The target is the metallopeptidase MepB from Actinomycetes: MRFRSFEQYAAAKDLNCHVAPEEQNSDYQSGIVEISEATWHIRTARTTPTKKGAFVAFWTRNDAGETVPFSPHNVRGGLLVFVEQDEHRGVFTFTAPHLERLGITSGSAAGKRGFRVYPSWCTGLNPQAAATQRAQAPAFSFY

The starting binder was an antibody Fv: VH: QVQLVQSGAEVKKPGASVKVSCKASGYNFDLYELHWVRQAPGQGLEWMGYISISSGASKYNEKFRGKATMTSDTSASTAYMELSSLRSDDTAVYYCARFDLGVFISDYWGQGTTVTVSS VL: DIVMTQSPSTLSASVGDRVTITCKASQDDDSIEAWYQQKPGKAPKLLISDASNLESGVPSRFSGSGSGTEFTLTISSLQPDDFATYFCQQIDDTRWTFGQGTKLEIK

In silico complex, binder last:
Amino acid sequence: MRFRSFEQYAAAKDLNCHVAPEEQNSDYQSGIVEISEATWHIRTARTTPTKKGAFVAFWTRNDAGETVPFSPHNVRGGLLVFVEQDEHRGVFTFTAPHLERLGITSGSAAGKRGFRVYPSWCTGLNPQAAATQRAQAPAFSFY
Amino acid sequence: QVQLVQSGAEVKKPGASVKVSCKASGYNFDLYELHWVRQAPGQGLEWMGYISISSGASKYNEKFRGKATMTSDTSASTAYMELSSLRSDDTAVYYCARFDLGVFISDYWGQGTTVTVSS
Amino acid sequence: DIVMTQSPSTLSASVGDRVTITCKASQDDDSIEAWYQQKPGKAPKLLISDASNLESGVPSRFSGSGSGTEFTLTISSLQPDDFATYFCQQIDDTRWTFGQGTKLEIK
């Protein structure tokens, strides 16, 4: 299934949405979906072998064709990041303002083309990762 | 099959310049960044910077700003790195490496180009 | 500015030994960590990464572990082919940073 995580989420939330593939050339199940007249980007983060949490790529192309972070102006409603680890399933619903506060979109910060997410089930985090988990927590829910 | 094939070894005198090539095959050249890494004799790996193939924009480690110039020719699927005003401490093996922004890894490396600067 | 401190610089070991190489980053910046093996005259070879399985031919005796600022490469039972130089790497979208390397030598 090309958008397995979103499809499971949509079924659980009784959403009837069509996902359009996004240009992202990766294993992040990348797409764009319209929910309640807002455009959301979707990604499924990947578990990495040496670090807690999960990693996700989130970038776009500018008019010159360069890969760049999203900006507050082109991220629309925001980003859904799905995480599946063992028996746990969670989603981060990052709104555009939240992405800006996290420094993921380019604005007051330079932005990032990839970042790590820490679901509530991740424990034993170093202080920097624990601070990131707390900053992300308002977006997190199980599904 | 992904390959990065670099130009051959160069011997130069101080003050000269050298242009190393890195020819890519087996993938869509425009979709990736190409990074350059040097390794002085008996030393570790040192990141020099990259070029975004699709835009031609480059970003340099500050240590190499003004020393290195990174360019590309998309019609030839080839990236270039030029070193100017060579000094003996520019003697090193220079590698190109592909960066996959989908998974954030450097999975394919060129074989390296030895540049020797001697009087 | 991330500083990668890799230890030890040189490690002498015998075939069959368990060896551990450590890297410590000065900060956690949502990066990806990787380990490379390099033999004389050859390009670095990717051993361990966050986003890919081990390459074909990378044996299961190689393993990685760690947190966002400290991570290790372990070789559980050293083989003759494993005597090489090992580099850790931290990648973010603004910089690649390498450890200074660990030369693994036969005792």
């Amino acid at each position: 299934m090309r958008f397995r995580s979103f499809e499971q989420y949509a079924a659980a939330k009784d959403l009837n949405c069509h996902v359009a593939p996004e240009e992202q050339n990766s294993d992040y199940q990348s797409g764009i979906v319209e929910i309640s007249e807002a455009t959301w980007h979707i990604r499924t983060a990947r578990t990495t072998p040496t670090k807690k949490g999960a990693f996700v790529a989130f970038w776009t192309r500018n008019d010159a064709g360069e890969t760049v972070p999203f900006s507050p102006h082109n991220v629309r409603g925001g980003l859904l990041v799905f995480v599946e680890q063992d028996e746990h399933r969670g989603v981060f619903t990052f709104t555009a303002p939240h992405l800006e506060r996290l420094g993921i979109t380019s604005g007051s910060a330079a932005g990032k083309r990839g970042f790590r997410v820490y679901p509530s089930w991740c424990t034993g985090l170093n202080p920097q990762a624990a601070a990131t988990q707390r900053a992300q927590a308002p977006a997190f829910s199980f599904y | 099959q992904v390959q990065l094939v670099q130009s051959g070894a160069e011997v130069k005198k101080p003050g000269a310049s050298v242009k190393v090539s890195c020819k890519a095959s087996g993938y869509n050249f425009d979709l990736y960044e190409l990074h350059w890494v040097r390794q002085a004799p008996g030393q570790g790996l040192e990141w020099m910077g990259y070029i975004s193939i699709s835009s031609g924009a480059s970003k340099y480690n500050e240590k190499f700003r003004g020393k290195a110039t990174m360019t590309s020719d998309t019609s030839a699927s080839t990236a270039y790195m030029e070193l100017s005003s060579l000094r003996s401490d520019d003697t090193a093996v220079y590698y190109c490496a592909r960066f996959d922004l989908g998974v954030f890894i450097s999975d394919y490396w060129g074989q390296g180009t030895t540049v020797t600067v001697s009087s | 500015d991330i500083v990668m401190t890799q230890s030890p610089s040189t490690l002498s070991a015998s075939v069959g030994d368990r060896v551990t190489i450590t890297c410590k980053a000065s900060q956690d910046d949502d990066s990806i960590e990787a380990w490379y093996q390099q033999k004389p005259g050859k390009a670095p070879k990717l051993l361990i990464s966050d986003a890919s399985n081990l390459e074909s031919g990378v044996p299961s005796r190689f393993s990685g572990s760690g947190s966002g600022t400290e991570f290790t490469l372990t070789i559980s039972s050293l083989q003759p082919d494993d005597f090489a130089t090992y580099f850790c790497q931290q990648i973010d979208d603004t910089r690649w940073t390498f450890g200074q390397g660990t030369k693994l030598e036969i005792k």

Numbering is sequential along each chain. Binder residues are labelled heavy or light; all others belong to MepB.

The site was rich in basic residues. Heavy Glu33 and light Asp93 paired with Arg113, while other light-chain carboxylates met Lys51, Lys112 and Arg116. From CDR-H3, heavy Leu101 lay against Trp59 and heavy Phe104 against Phe55, and CDR-H2 faced the stretch from Arg61 to Thr67. Every structure here, like every gain, loss or unchanged result, was computed rather than measured.

## Light D93I

Light D93I was predicted to impair binding. The aspartate had formed a salt bridge with Arg113 and hydrogen-bonded to its backbone. An isoleucine side chain can do neither, a plausible cause, although the mutant could not be placed reliably.

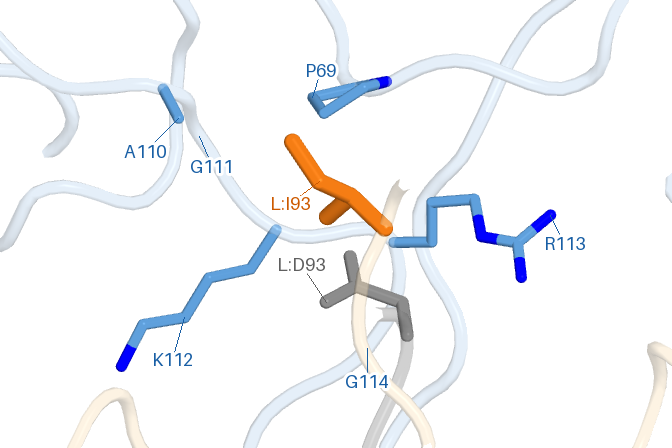
Light D93I near Lys112 and Arg113, with the old side chain gray, the new one orange and target residues blue. Only one of the repeated predictions is pictured each time, with dashes for its possible hydrogen bonds; the text follows the consensus of the predictions, so the two can differ.

## Heavy S55D and light S49M

Heavy S55D with light S49M gave a predicted loss. Heavy Ser55 had rested against Ala64 and Glu66, while light Ser49, in the framework, grazed Pro49. A carboxylate beside Glu66 might be repelled, but the mutant's pose was too uncertain to interpret.

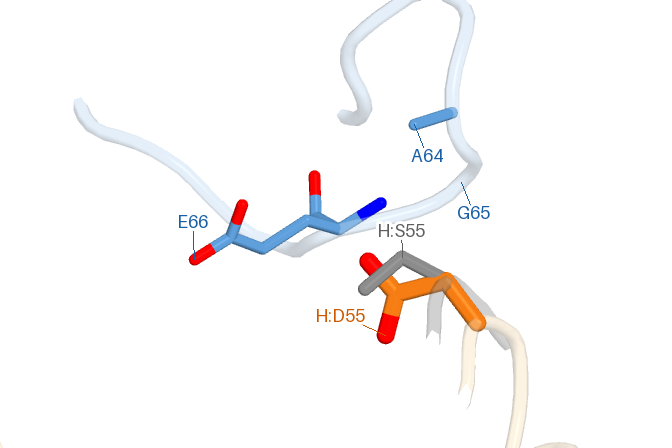
Heavy S55D beside Ala64, Gly65 and Glu66.

## Heavy S52D

With heavy S52D, the modelled interaction became much stronger. This CDR-H2 serine had scarcely reached Glu66 and Thr67; aspartate lay against Glu66 and hydrogen-bonded to the backbone and side chain of Thr67. Its longer reach and good acceptor oxygens probably outweighed the nearby negative charge. This mutant became the parent.

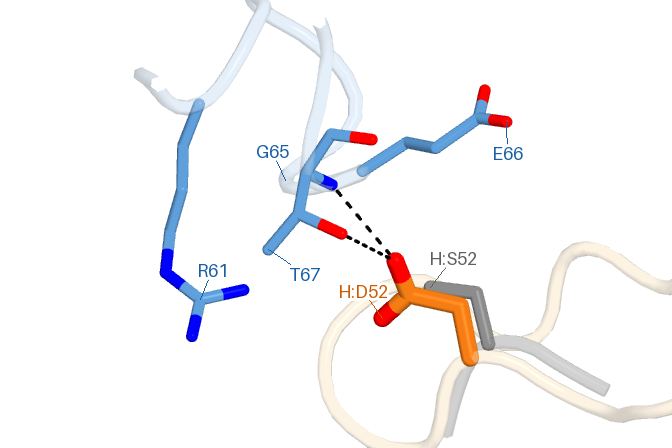
Heavy S52D with Arg61, Glu66 and Thr67.

## Heavy G102N and light D93S

Heavy G102N plus light D93S was predicted to be tolerated, without advantage, so the parent stayed. The asparagine added hydrogen bonds to Asp27 and the Ser26 backbone. The serine gave up the Arg113 salt bridge but still hydrogen-bonded to that residue. Gains and losses may have cancelled, or each may have been small.

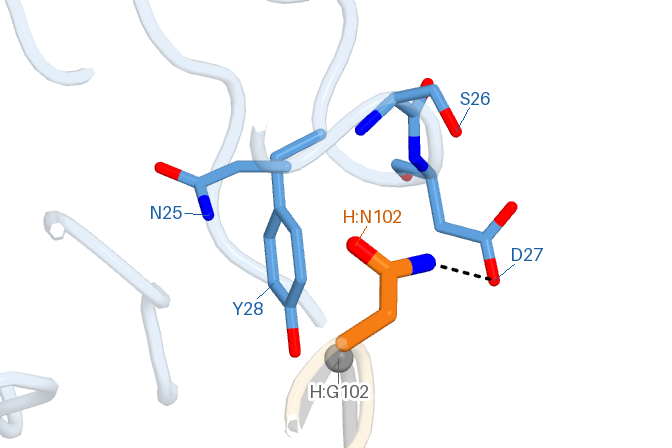
Heavy G102N alongside the loop from Asn25 to Tyr28.

## Heavy Y32Q and G102M

The mutant carrying heavy Y32Q and G102M was inferior by the score. Glutamine lost the tyrosine's marginal contact with Asn25, and methionine merely preserved the glycine's backbone hydrogen bond to Tyr28. These small differences did not clearly explain the result.

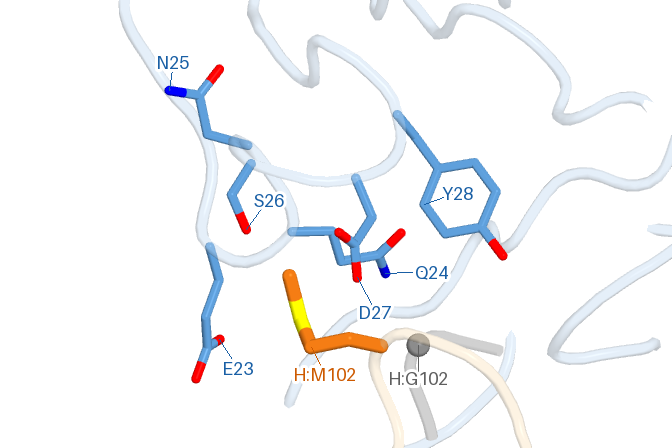
Heavy G102M near Asn25, Asp27 and Tyr28.

## Heavy L31K and light D29I

Together, heavy L31K and light D29I were predicted to be severely damaging. Light Asp29 had hydrogen-bonded to Tyr118 and Thr132 and touched Gln128, whereas isoleucine found no lasting contact. Heavy Lys31 lost the leucine's backbone bond to Asn25, and the binder shifted on the target. Losing polar anchors on either chain could have caused this.

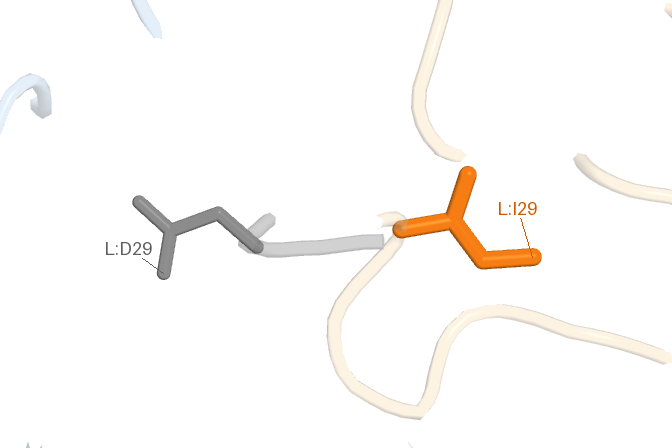
Light D29I, with the old binder superimposed on the new pose and no target residue near enough to draw.

## Heavy S54K

Heavy S54K left predicted binding essentially unchanged and was not kept. The serine had hydrogen-bonded to Arg61 and the Gly65 backbone; lysine lay against Arg61, bringing positive charges together. A new salt bridge between heavy Asp52 and Arg61 may have compensated.

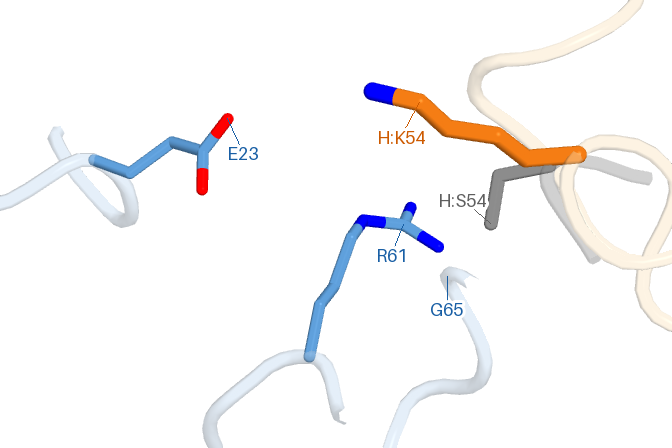
Heavy S54K next to Arg61 and Gly65.

## Heavy D52N and light D30E

Heavy D52N and light D30E weakened the modelled interaction. Asparagine held the Thr67 side chain but lost its backbone. Glutamate retained the Lys112 salt bridge but lost the Phe115 contact and the hydrogen bond to the Arg116 backbone. Either conservative change may have upset a close geometric fit.

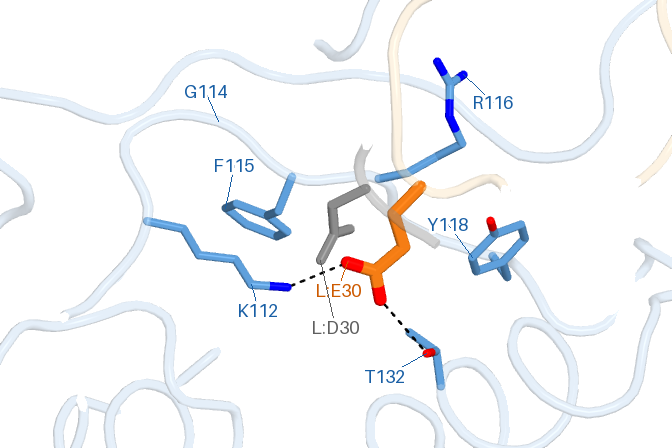
Light D30E among Lys112, Phe115 and Arg116.

## Heavy S54D

Heavy S54D was predicted to be damaging. Aspartate made a salt bridge with Arg61 but dropped the serine's bond to Gly65, and heavy Gly102 lost its bond to Tyr28. Since lysine had also lost the Gly65 bond and was tolerated, a likelier cause was negative charge crowding near heavy Asp52 and the target's Glu66.

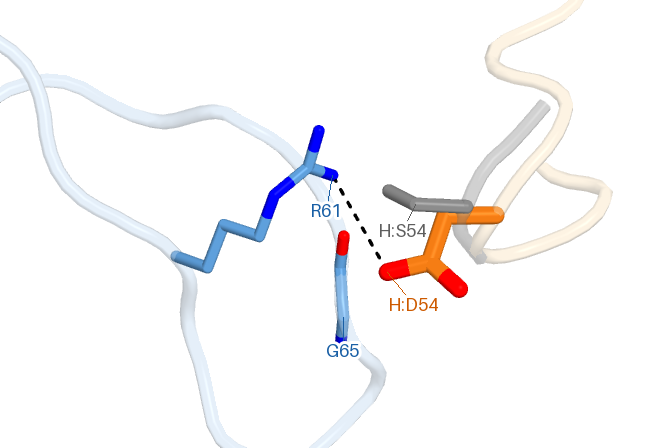
Heavy S54D next to Arg61 and Gly65.

## Heavy G102A and light D50N

A predicted loss followed heavy G102A with light D50N. Alanine kept the backbone bond to Tyr28, and the CDR-L2 asparagine kept the hydrogen bond to Thr50. The contacts offered little explanation, though removing an acid near Lys51 and Arg116 may have cost electrostatic attraction.

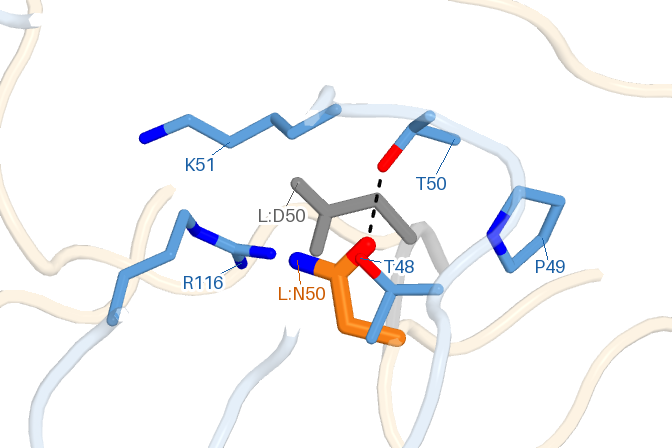
Light D50N with Thr48, Thr50, Lys51 and Arg116.

## Light D93S and T94F

Light D93S with T94F was predicted to improve binding. Serine again sacrificed the salt bridge while maintaining hydrogen bonds to Arg113, and it also touched Lys112. Where threonine had only brushed Arg113, phenylalanine packed against it and Pro69. Proline and arginine both offer good surfaces for an aromatic ring, though light T94F was never tested alone. Both mutations joined heavy S52D in the new parent.

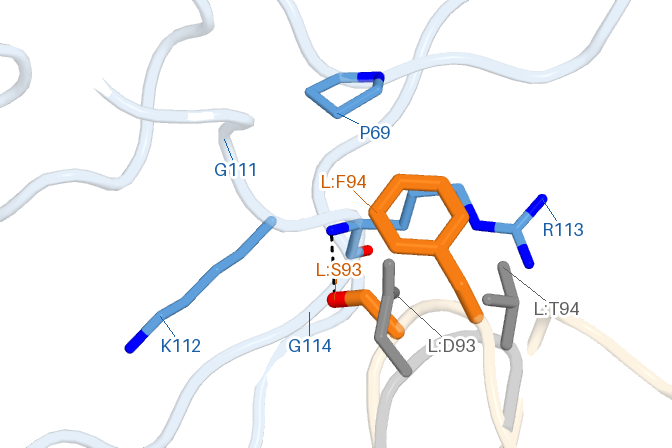
Light D93S and T94F with Pro69, Lys112 and Arg113.

## Heavy E33Y and S54K

Heavy E33Y with S54K produced a large predicted loss. Tyrosine exchanged the glutamate's Arg113 salt bridge for a hydrogen bond and packing at Thr67, while lysine again approached Arg61. Because heavy S54K had been tolerated in the previous parent, suspicion fell on the missing salt bridge.

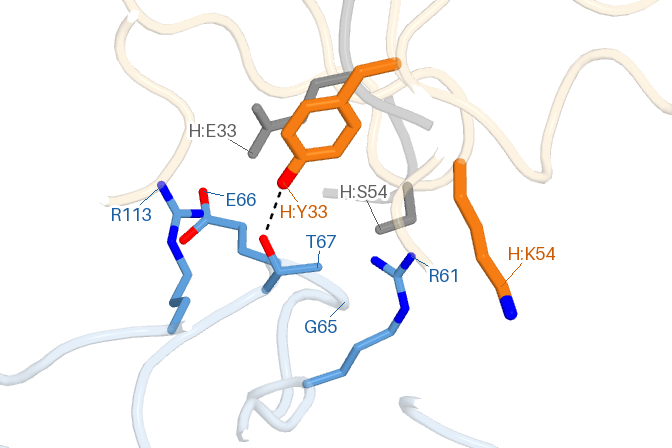
Heavy E33Y and S54K with Arg61, Thr67 and Arg113.

## Heavy D52S and light F94T

The reversions heavy D52S and light F94T were far inferior by the score. Serine lost the bond to the Thr67 backbone, and threonine touched Arg113 but no longer Pro69. Light D93S, the only remaining change from the start, was evidently insufficient to sustain the predicted gains.

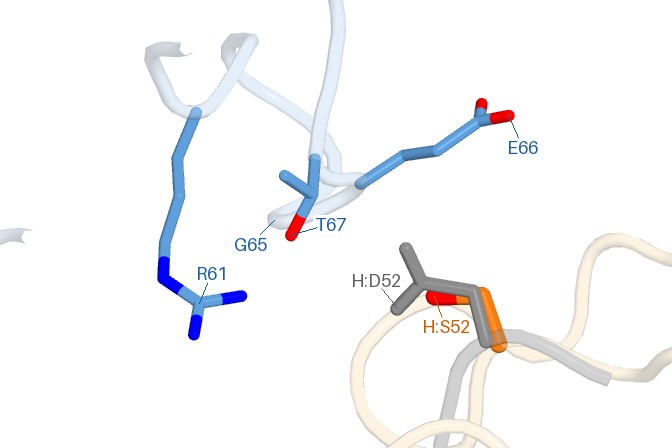
Heavy D52S beside Glu66 and Thr67.

## Heavy A57N and light S93Y

Combining heavy A57N and light S93Y made the modelled interaction much weaker. Asparagine replaced the alanine's packing against Glu66 with a hydrogen bond. Tyrosine touched Lys112 but lost the serine's hydrogen bonds to Arg113. Together with light D93I, this suggested that the position suits a small polar residue.

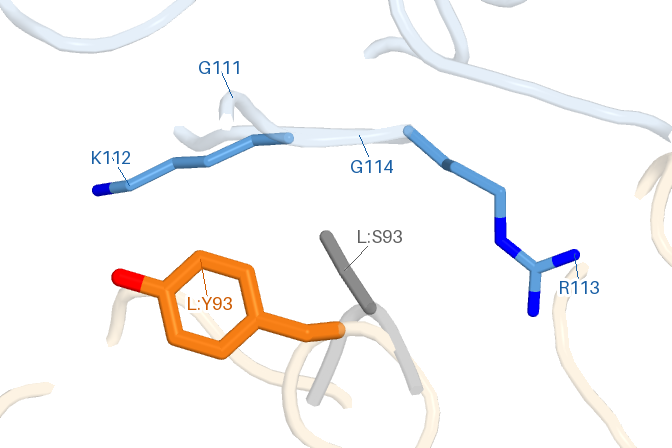
Light S93Y near Lys112 and Arg113.

## Heavy Y50R and light E33R

Heavy Y50R and light E33R were predicted to impair binding sharply. Heavy Arg50 put positive charge beside Arg113, which the tyrosine had hardly touched. Light Arg33 turned a salt bridge with Lys51 into another pairing of like charges. Repulsion probably outweighed its new bond to the Thr50 backbone.

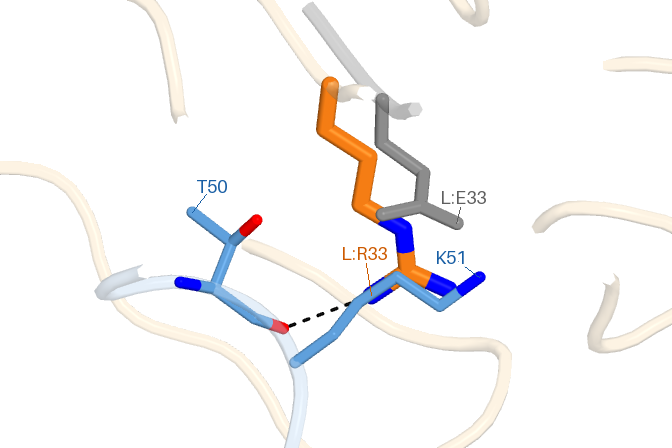
Light E33R beside Thr50 and Lys51.

## Heavy L101Y and light S31F

Heavy L101Y with light S31F was predicted to be highly damaging. Tyrosine kept the leucine's contacts with Trp59 and Thr67 and hydrogen-bonded to Arg61, but no longer touched Arg113. Phenylalanine, replacing a peripheral serine, gained a backbone bond to Lys51. The contacts did not explain so large a loss; added bulk may have strained either loop.

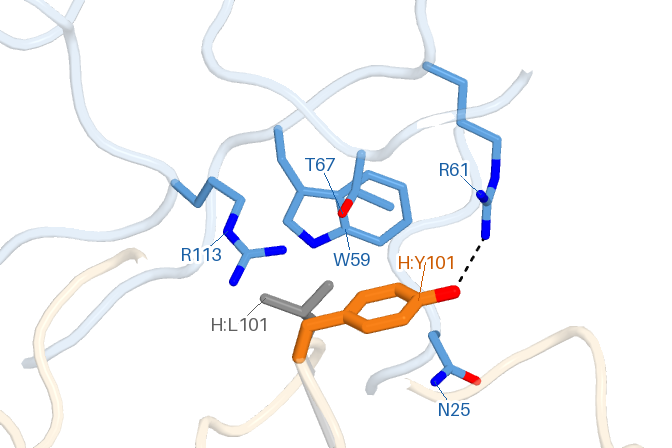
Heavy L101Y among Trp59, Arg61, Thr67 and Arg113.

## The final design and what MepB wants

The best design carried heavy S52D, light D93S and light T94F, and was far superior to the start by the score, with a confidently predicted interface: VH: QVQLVQSGAEVKKPGASVKVSCKASGYNFDLYELHWVRQAPGQGLEWMGYIDISSGASKYNEKFRGKATMTSDTSASTAYMELSSLRSDDTAVYYCARFDLGVFISDYWGQGTTVTVSS VL: DIVMTQSPSTLSASVGDRVTITCKASQDDDSIEAWYQQKPGKAPKLLISDASNLESGVPSRFSGSGSGTEFTLTISSLQPDDFATYFCQQIDSFRWTFGQGTKLEIK

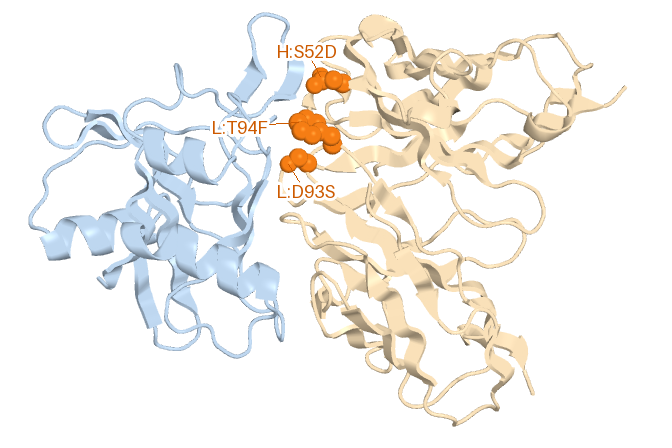
The final complex, with MepB pale blue, the binder pale orange and side chains differing from the start as orange spheres.

The predictions favored acids facing MepB's basic residues: heavy Glu33 at Arg113, light Asp29 and light Asp30 at Lys112, and light Glu33 and light Asp50 at Lys51, the latter also reaching Arg116. The clearest single gain came from heavy Asp52, hydrogen-bonded to Thr67.

Nonpolar packing came from heavy Leu101 on Trp59, heavy Phe104 and light Ile32 on Phe55, and light Phe94 on Pro69 and Arg113. In CDR-L3, the favored arrangement put that aromatic ring beside a small polar residue at light position 93.

The predictions disfavored bulky side chains at light 93 and another acid at heavy 54, despite its salt bridge. On the less direct evidence of paired mutations, they also argued against placing arginine opposite Lys51 or Arg113, removing the acid at heavy 33 or light 29, and enlarging heavy 101 and light 31 together.